# Side-chain swaps in a minibinder against a C2 domain-containing protein

Target, a C2 domain-containing protein from Protostomia (possibly a single domain of it): MAVFLVVPAHLCMICFQNHHFTVHDNKLGDICFSLRYVPTAGKLTVVILEAKNLKKMDVGGLSDPYVKIALMQNGKRLKKKKTSIKKCTLNPYYNESFTFEVPFEQIQKVNLVVTVVDYDRIGTSEPIGKVVLGYNASGTELRHWSDMLASPRRPIAQWHTLKDPEDEKKD

Starting minibinder, 83 residues: MSELEKIYEKLKKKKKVEEMELLLKEEHIIPVGDTVYYMVFYDLRIKKDGKEKDAEILVMKDKDGNVLIFADSDDDERWLFLI

Co-folded model of the target and the binder:
């Protein structure tokens, strides 16, 4: 029994050498959403499906997560939308759709920033984590964006690991 | 009553849609991990306030079988109905 617990030390060396197996061992959680682009209409549809294993933001409590979706270009926020707030859960289920107008000639110039936020009615809401999509992304984020563009009109769903939101402003 | 007729009645009552024409219906089965999502997109031509405009409605089913309807016409309008 204890021997298997020590084996992780050897696996940690392997994980360190192959770090893209364990993207940021900070465990902020995961989020699933679909992307659909209709080039002729310039319509980008994002369906926020669910998140899971969200990091607890305070001691002894569950979060009240909602999701912000921001369309960005050249460092400026062109549009933002947000889901409803799901109370007392680290595994929220949304199924909420959002549409953005992005002409075909602009789709290669925008980023889509998806941020999970822990709502605080009285104090400051805290971001839990984010995912940044666009042609200048990497990993699953780039793959998802590319798949969306390669399959016009078809919604493509994918899970993403949340990443450090340190550059997000607090509400 | 058909799904499309239910959508029309909701749009008529809730959003004052006068007329509606179906342009395209697309059905999608979307597996991801151990979960399957079902999405139907309706492209519509609607008449509201005497003006014709294009709209899109997404119909989804949640894990409990409840039908969720999201309507989006021309930017910044998001509607949620349960049938």
């Amino acid at each position: 029994m204890a021997v298997f617990l020590v084996v992780p030390a050897h696996l940690c060396m392997i994980c360190f050498q192959n770090h893209h197996f364990t993207v940021h061992d900070n465990k902020l959680g995961d989020i699933c959403f679909s992307l659909r682009y209709v080039p002729t209409a310039g319509k980008l549809t994002v369906v926020i499906l669910e998140a899971k294993n969200l990091k607890k933001m305070d001691v002894g409590g569950l979060s009240d997560p909602y999701v912000k979706i921001a369309l960005m270009q050249n460092g400026k926020r062109l549009k933002k939308k947000k889901t409803s707030i799901k109370k007392c859960t680290l595994n929220p289920y949304y199924n909420e759709s959002f549409t953005f107008e992005v002409p075909f000639e602009q789709i290669q110039k925008v980023n889509l920033v998806v941020t999970v936020v822990d709502y605080d009615r009285i104090g400051t809401s805290e971001p839990i984590g984010k995912v940044v999509l666009g042609y200048n992304a990497s990993g699953t984020e780039l793959r998802h964006w590319s798949d969306m563009l390669a399959s016009p009109r078809r919604p493509i769903a994918q899970w993403h690991t949340l990443k450090d939101p340190e550059d997000e402003k607090k509400d | 009553m058909s799904e499309l007729e239910k959508i029309y009645e909701k749009l008529k009552k809730k959003k004052k849609v006068e007329e509606m024409e179906l342009l395209l219906k697309e059905e999608h089965i979307i597996p991801v991990g151990d979960t399957v999502y079902y999405m139907v997109f309706y492209d519509l031509r609607i008449k509201k306030d005497g003006k014709e405009k294009d709209a899109e409605i997404l119909v989804m089913k949640d894990k409990d079988g409840n039908v969720l309807i999201f309507a989006d016409s021309d930017d910044d309008e998001r509607w949620l109905f349960l049938i």

The site lay across the target's strands and an adjoining loop. It combined nonpolar residues (V47, L49, P155, A157), basic residues (R36, K43, K81, R153) and a largely polar stretch from N95 to T99. All structures and outcomes here are model predictions, untested by experiment. Each variant was compared with the parent sequence, the best design up to that point, and all swaps were in the binder.

## The binder's outer strands

In the predictions, E26Y with V32M was a large loss for binding. In the binder's first strand, E26 had formed salt bridges with target R36 and R153, whereas the neutral tyrosine only rested against R153. M32 kept the valine's contacts with target C32, A157 and Q158 and added W159. Lost charge pairing was a likely cause, although the swaps were not separated.

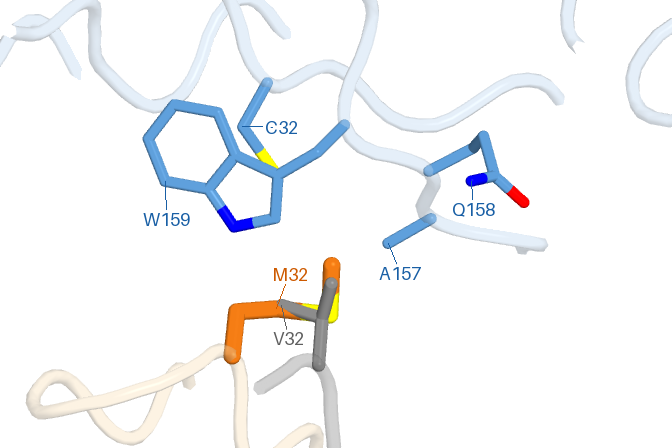
V32M beside target C32, A157, Q158 and W159, with the old side chain in gray, the new one in orange and target residues in blue. Only one of the repeated predictions is pictured each time, with dashes for its possible hydrogen bonds; the description keeps to bonds found in a majority of the models.

L68T with R78K had no appreciable effect on predicted binding, and the parent sequence was kept. Leucine and threonine at position 68, in the fourth strand, both only grazed target N95. In the fifth strand, K78 preserved the arginine's salt bridge with target E96 but not its packing against F98, suggesting that this packing mattered little.

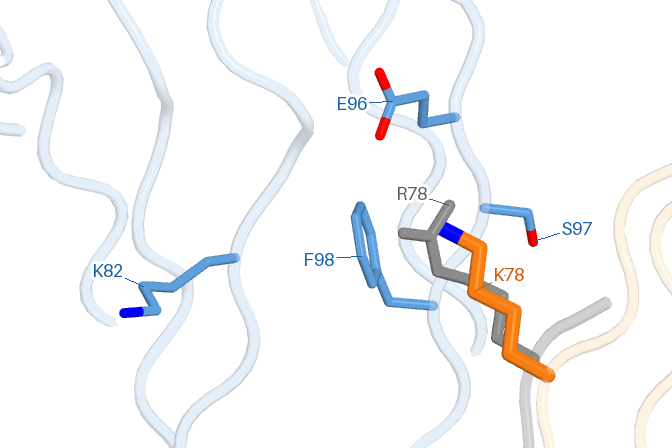
R78K with target K82, E96, S97 and F98.

## The loops near target Y93 and T99

The sequence containing K63S was predicted to bind about as tightly as its parent and was not retained. Serine lay against target Y93 as lysine had, so this loop contact apparently needed neither length nor charge.

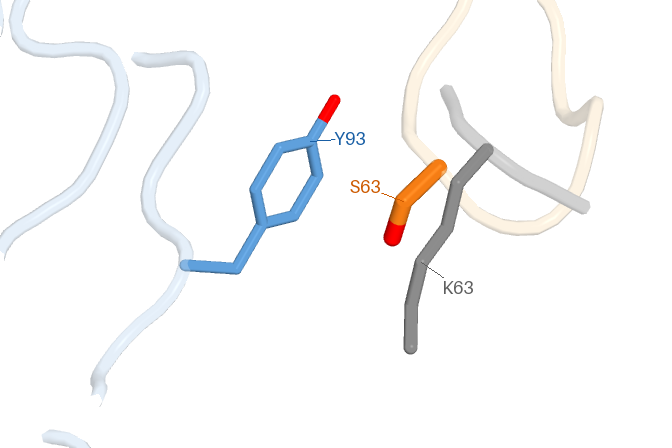
K63S beside target Y93.

D75P in the binder was expected to raise affinity, and this variant became the parent sequence. The loop aspartate had made no lasting contact, but proline packed against target T99 and E101 and formed a backbone hydrogen bond to K81. Binder S73 gained a backbone hydrogen bond to target T99, and binder I69 met target N95, although binder Y37 lost its hydrogen bond to target E50. Proline restricts the backbone and may have held the loop against the target.

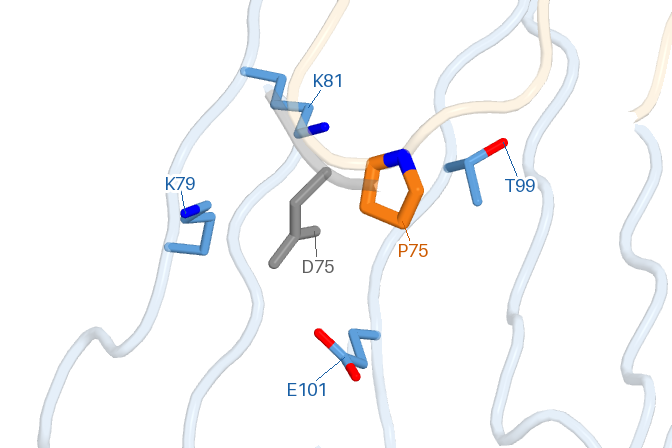
D75P with target K79, K81, T99 and E101.

The P75I and L82D variant's modeled grip was looser than its parent's. Isoleucine kept none of the proline's contacts, and D82, near the binder's C terminus, lost the leucine's glancing contact with target N95. The bond from binder S73 to target T99 also disappeared, consistent with a less well seated loop, though either swap could have contributed.

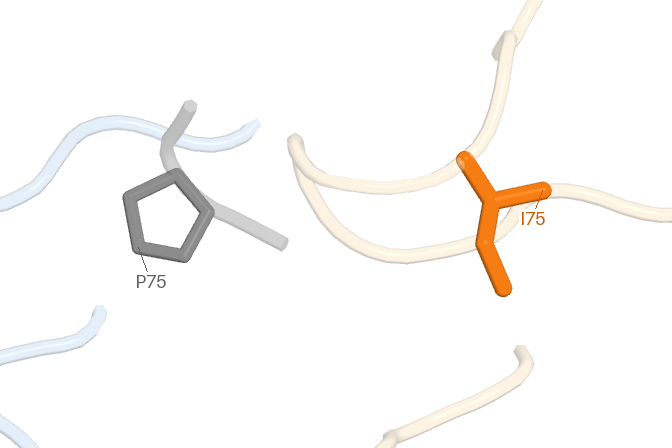
P75I, with the old binder laid onto the new pose and no target residue close enough to draw.

## The charged patch and the binder's helix

L24Y with E56N appeared in the model to impair binding severely. In the first strand, tyrosine packed against target R153, which leucine had only brushed. In the third, E56 had formed salt bridges with target R36 and K43, while asparagine merely touched K43. Removing an acid from this basic patch probably outweighed any added packing.

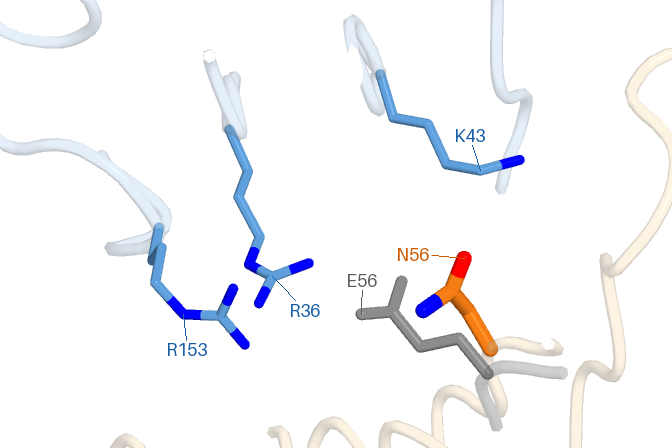
E56N with target R36, K43 and R153.

K13E was a predicted loss for binding. Neither residue at this helix position contacted the target consistently. The bond from binder S73 to target T99 vanished among other rearrangements, but local contacts did not explain the result.

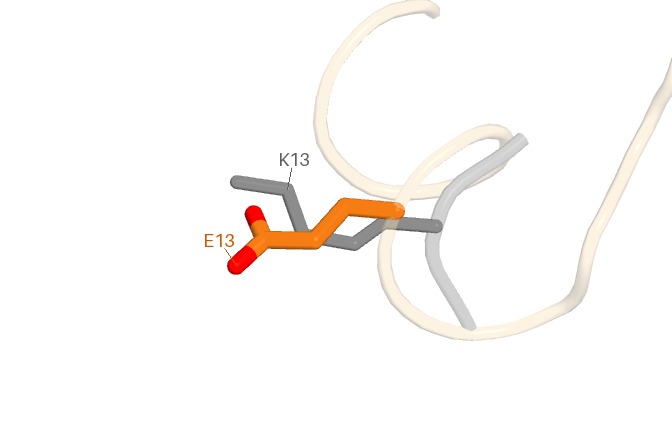
K13E, with no target residue close enough to draw.

## The fourth strand and its adjoining loop

I69N with S73E was computed to be unfavorable for binding. I69 had packed against target N95 and S73 had bonded to target T99, but neither replacement held a contact. Binder P75 also left target T99 and E101, suggesting that the pair unsettled this segment.

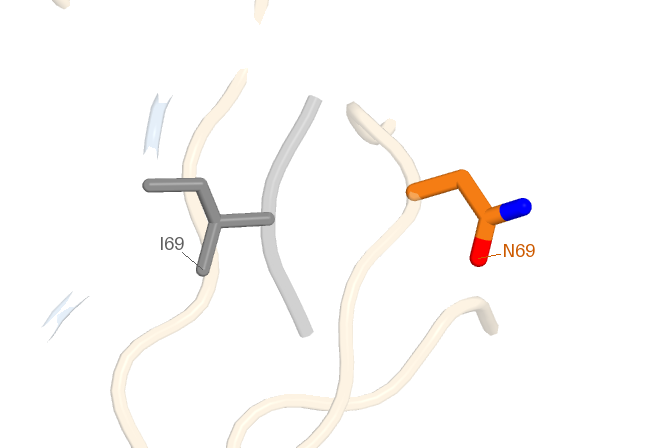
I69N, with the old binder laid onto the new pose and no target residue near enough to show.

The sequence containing S73L and P75D was predicted to bind more tightly and became the parent sequence. L73 kept the backbone hydrogen bond to target T99 and added packing against T45, whose methyl group suits a nonpolar neighbor. Restoring D75 gave up the proline's contacts, while binder D74 and D76 gained salt bridges with target K43 and K81, respectively. Leucine may have anchored the loop so that its acids could reach those lysines.

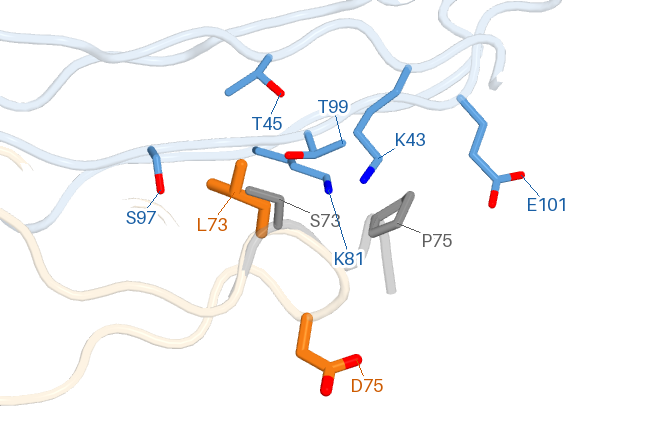
S73L and P75D with target K43, T45, K81, S97, T99 and E101.

## Across the binder's sheet

The H28F and D72S variant's predicted grip was looser than before. In the first strand, phenylalanine lay against target R154 and P155 as histidine had. In the fourth, S72 grazed target K43 and T99, where aspartate had made no stable contact. Binder E56 lost its salt bridges with target K43 and R153, a possible indirect cost of either swap.

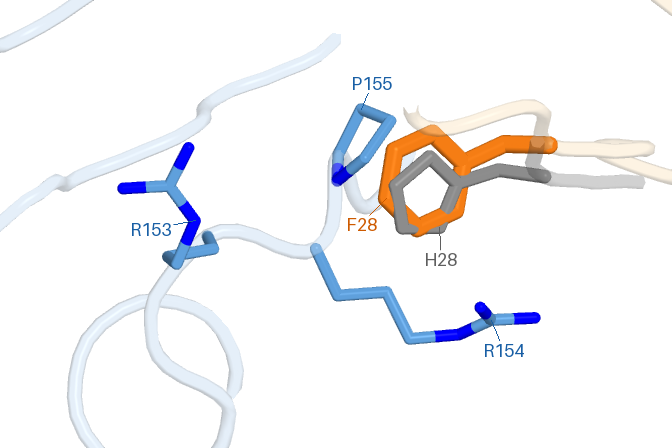
H28F with target R153, R154 and P155.

Modeled together, L68K and L80E appeared to impair binding. K68 kept the leucine's packing against target N95 and added a hydrogen bond to the backbone of Y94, while binder loop position 80 remained without a steady partner. Elsewhere, binder H28 left target R154 and binder E56 lost target R153, which may have offset the new bond.

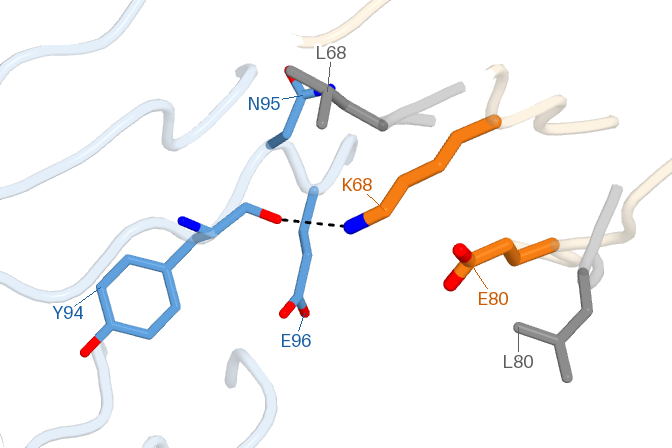
L68K and L80E near target Y94, N95 and E96, with the old binder laid onto the new pose.

L44V with L68K was a loss for predicted binding. Neither residue at position 44, in the second strand, engaged the target, and K68 again reached target Y94 and N95. The binder shifted on the site, and its E56 lost the salt bridges with target K43 and R153. The recurring lysine was a plausible cause, but this pair did not isolate it.

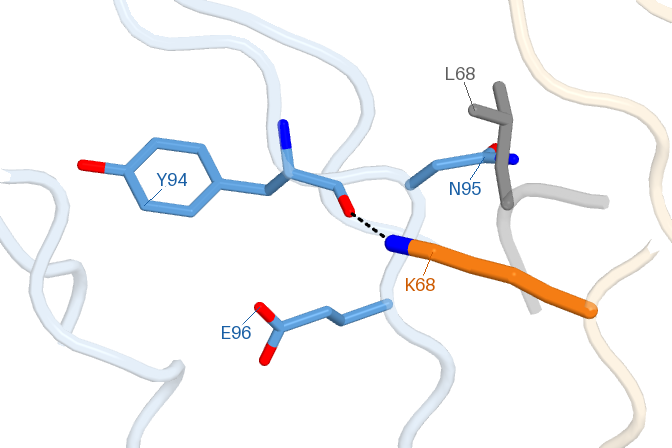
L68K near target Y94, N95 and E96, with the old binder superimposed on the new pose.

L24R with D72S was unfavorable for modeled binding. Arginine replaced the leucine's faint contact with packing against target R153, but brought like charges together, while binder position 72 held no contact before or after. The pose moved, and binder E56 parted from target K43 and R153. Repulsion was a reasonable explanation, although a contribution from D72S could not be excluded.

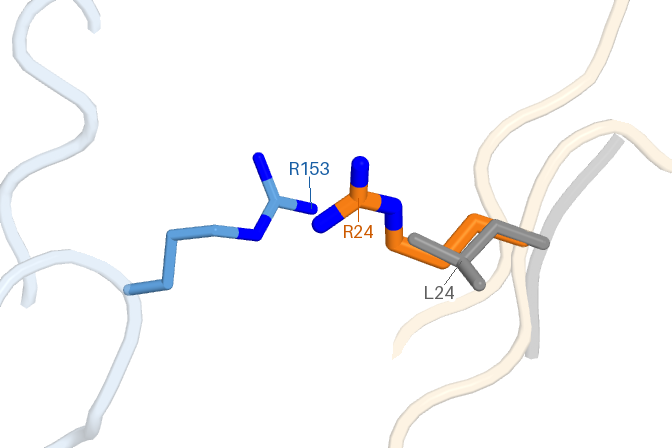
L24R beside target R153, with the old binder laid onto the new pose.

The sequence containing T35N was predicted to bind more loosely. This second-strand asparagine formed a hydrogen bond to target E50, which threonine had scarcely reached. However, binder I30 left target A157, and binder E56 lost target K43 and R153. The new bond apparently did not repay the contacts lost elsewhere.

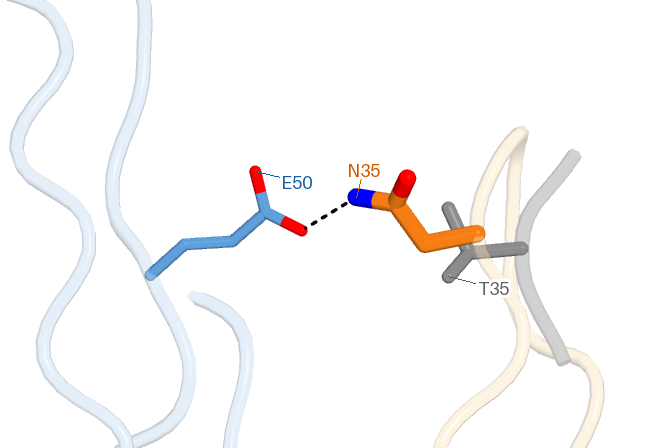
T35N beside target E50.

L68K alone was expected to lower affinity. Lysine bonded to the backbone of target Y94 but gave up the leucine's packing against N95. The binder moved, separating its H28, E56 and M60 from target R154, R153 and L49, respectively. This swap was therefore sufficient for a predicted loss, perhaps because reaching target Y94 compromised the wider fit.

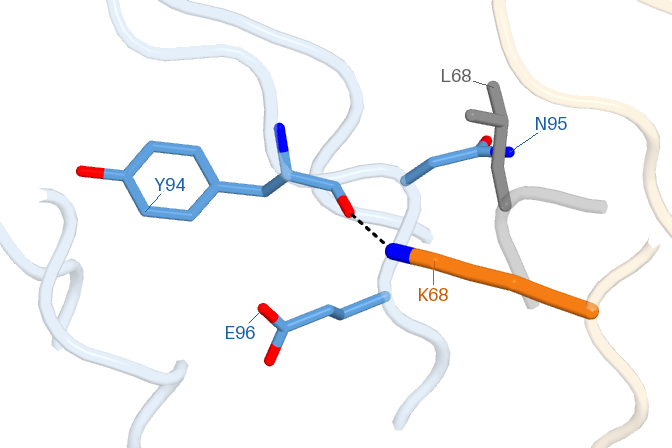
L68K with target Y94, N95 and E96, the old binder overlaid on the new pose.

The E56R and L73A variant's computed grip was far looser than its parent's. No reliable pose emerged, so its contacts could not be read. In the parent, E56 had paired with target R36, K43 and R153, and L73 had packed against target T45. Arginine would be expected to repel that basic cluster and alanine to offer less packing, but their shares remained unresolved.

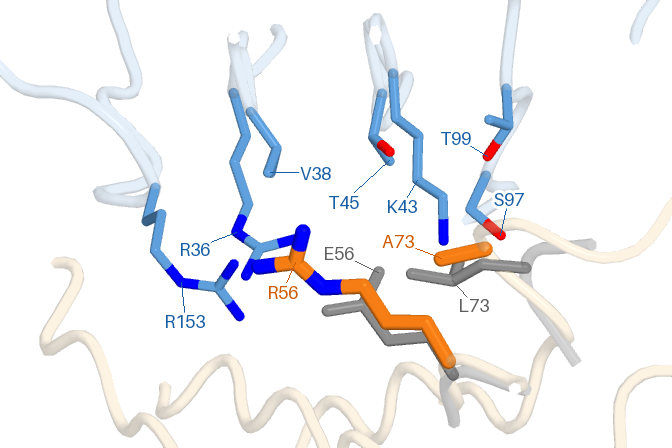
L73A and E56R with target R36, V38, K43, T45, S97, T99 and R153, the variant laid onto the earlier design's pose.

## The whole interface

The best design came from the S73L and P75D variant: MSELEKIYEKLKKKKKVEEMELLLKEEHIIPVGDTVYYMVFYDLRIKKDGKEKDAEILVMKDKDGNVLIFADLDDDERWLFLI

Because P75D reversed the earlier D75P, this design differed from the start only by S73L. That single swap gave far better predicted binding than the starting sequence, and the interface was modeled with confidence.

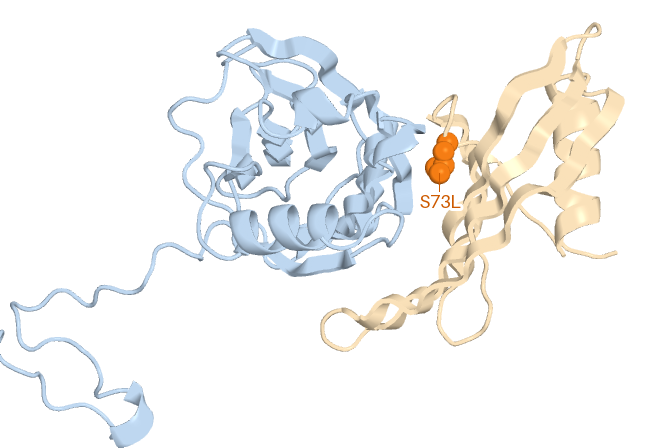
The final complex, with the target in pale blue, the binder in pale orange and the side chain changed by S73L as orange spheres.

The predictions favored acidic binder residues opposite the target's basic ones: E26, D43 and E56 at the cluster of target R36, K43 and R153, and D74 and D76 at target K43 and K81. They also favored largely nonpolar packing alongside, with binder H28, I30, V32, M39 and F41 covering the surface around target P155 and A157, binder Y37 and M60 on target L49, and binder L68 and I69 on target N95. In the binder's loop, the preferred residue at 73 was leucine, packed against target T45 with its backbone bonded to T99. Proline at 75 helped when 73 was serine, but was not tried with leucine.

The predictions argued against K13E, T35N and L68K, each unfavorable alone even though the last two added a hydrogen bond. Paired swaps also cautioned against placing positive charge beside target R153 and, above all, against removing the binder's acids at 26 or 56, a feature shared by the variants with the largest predicted losses.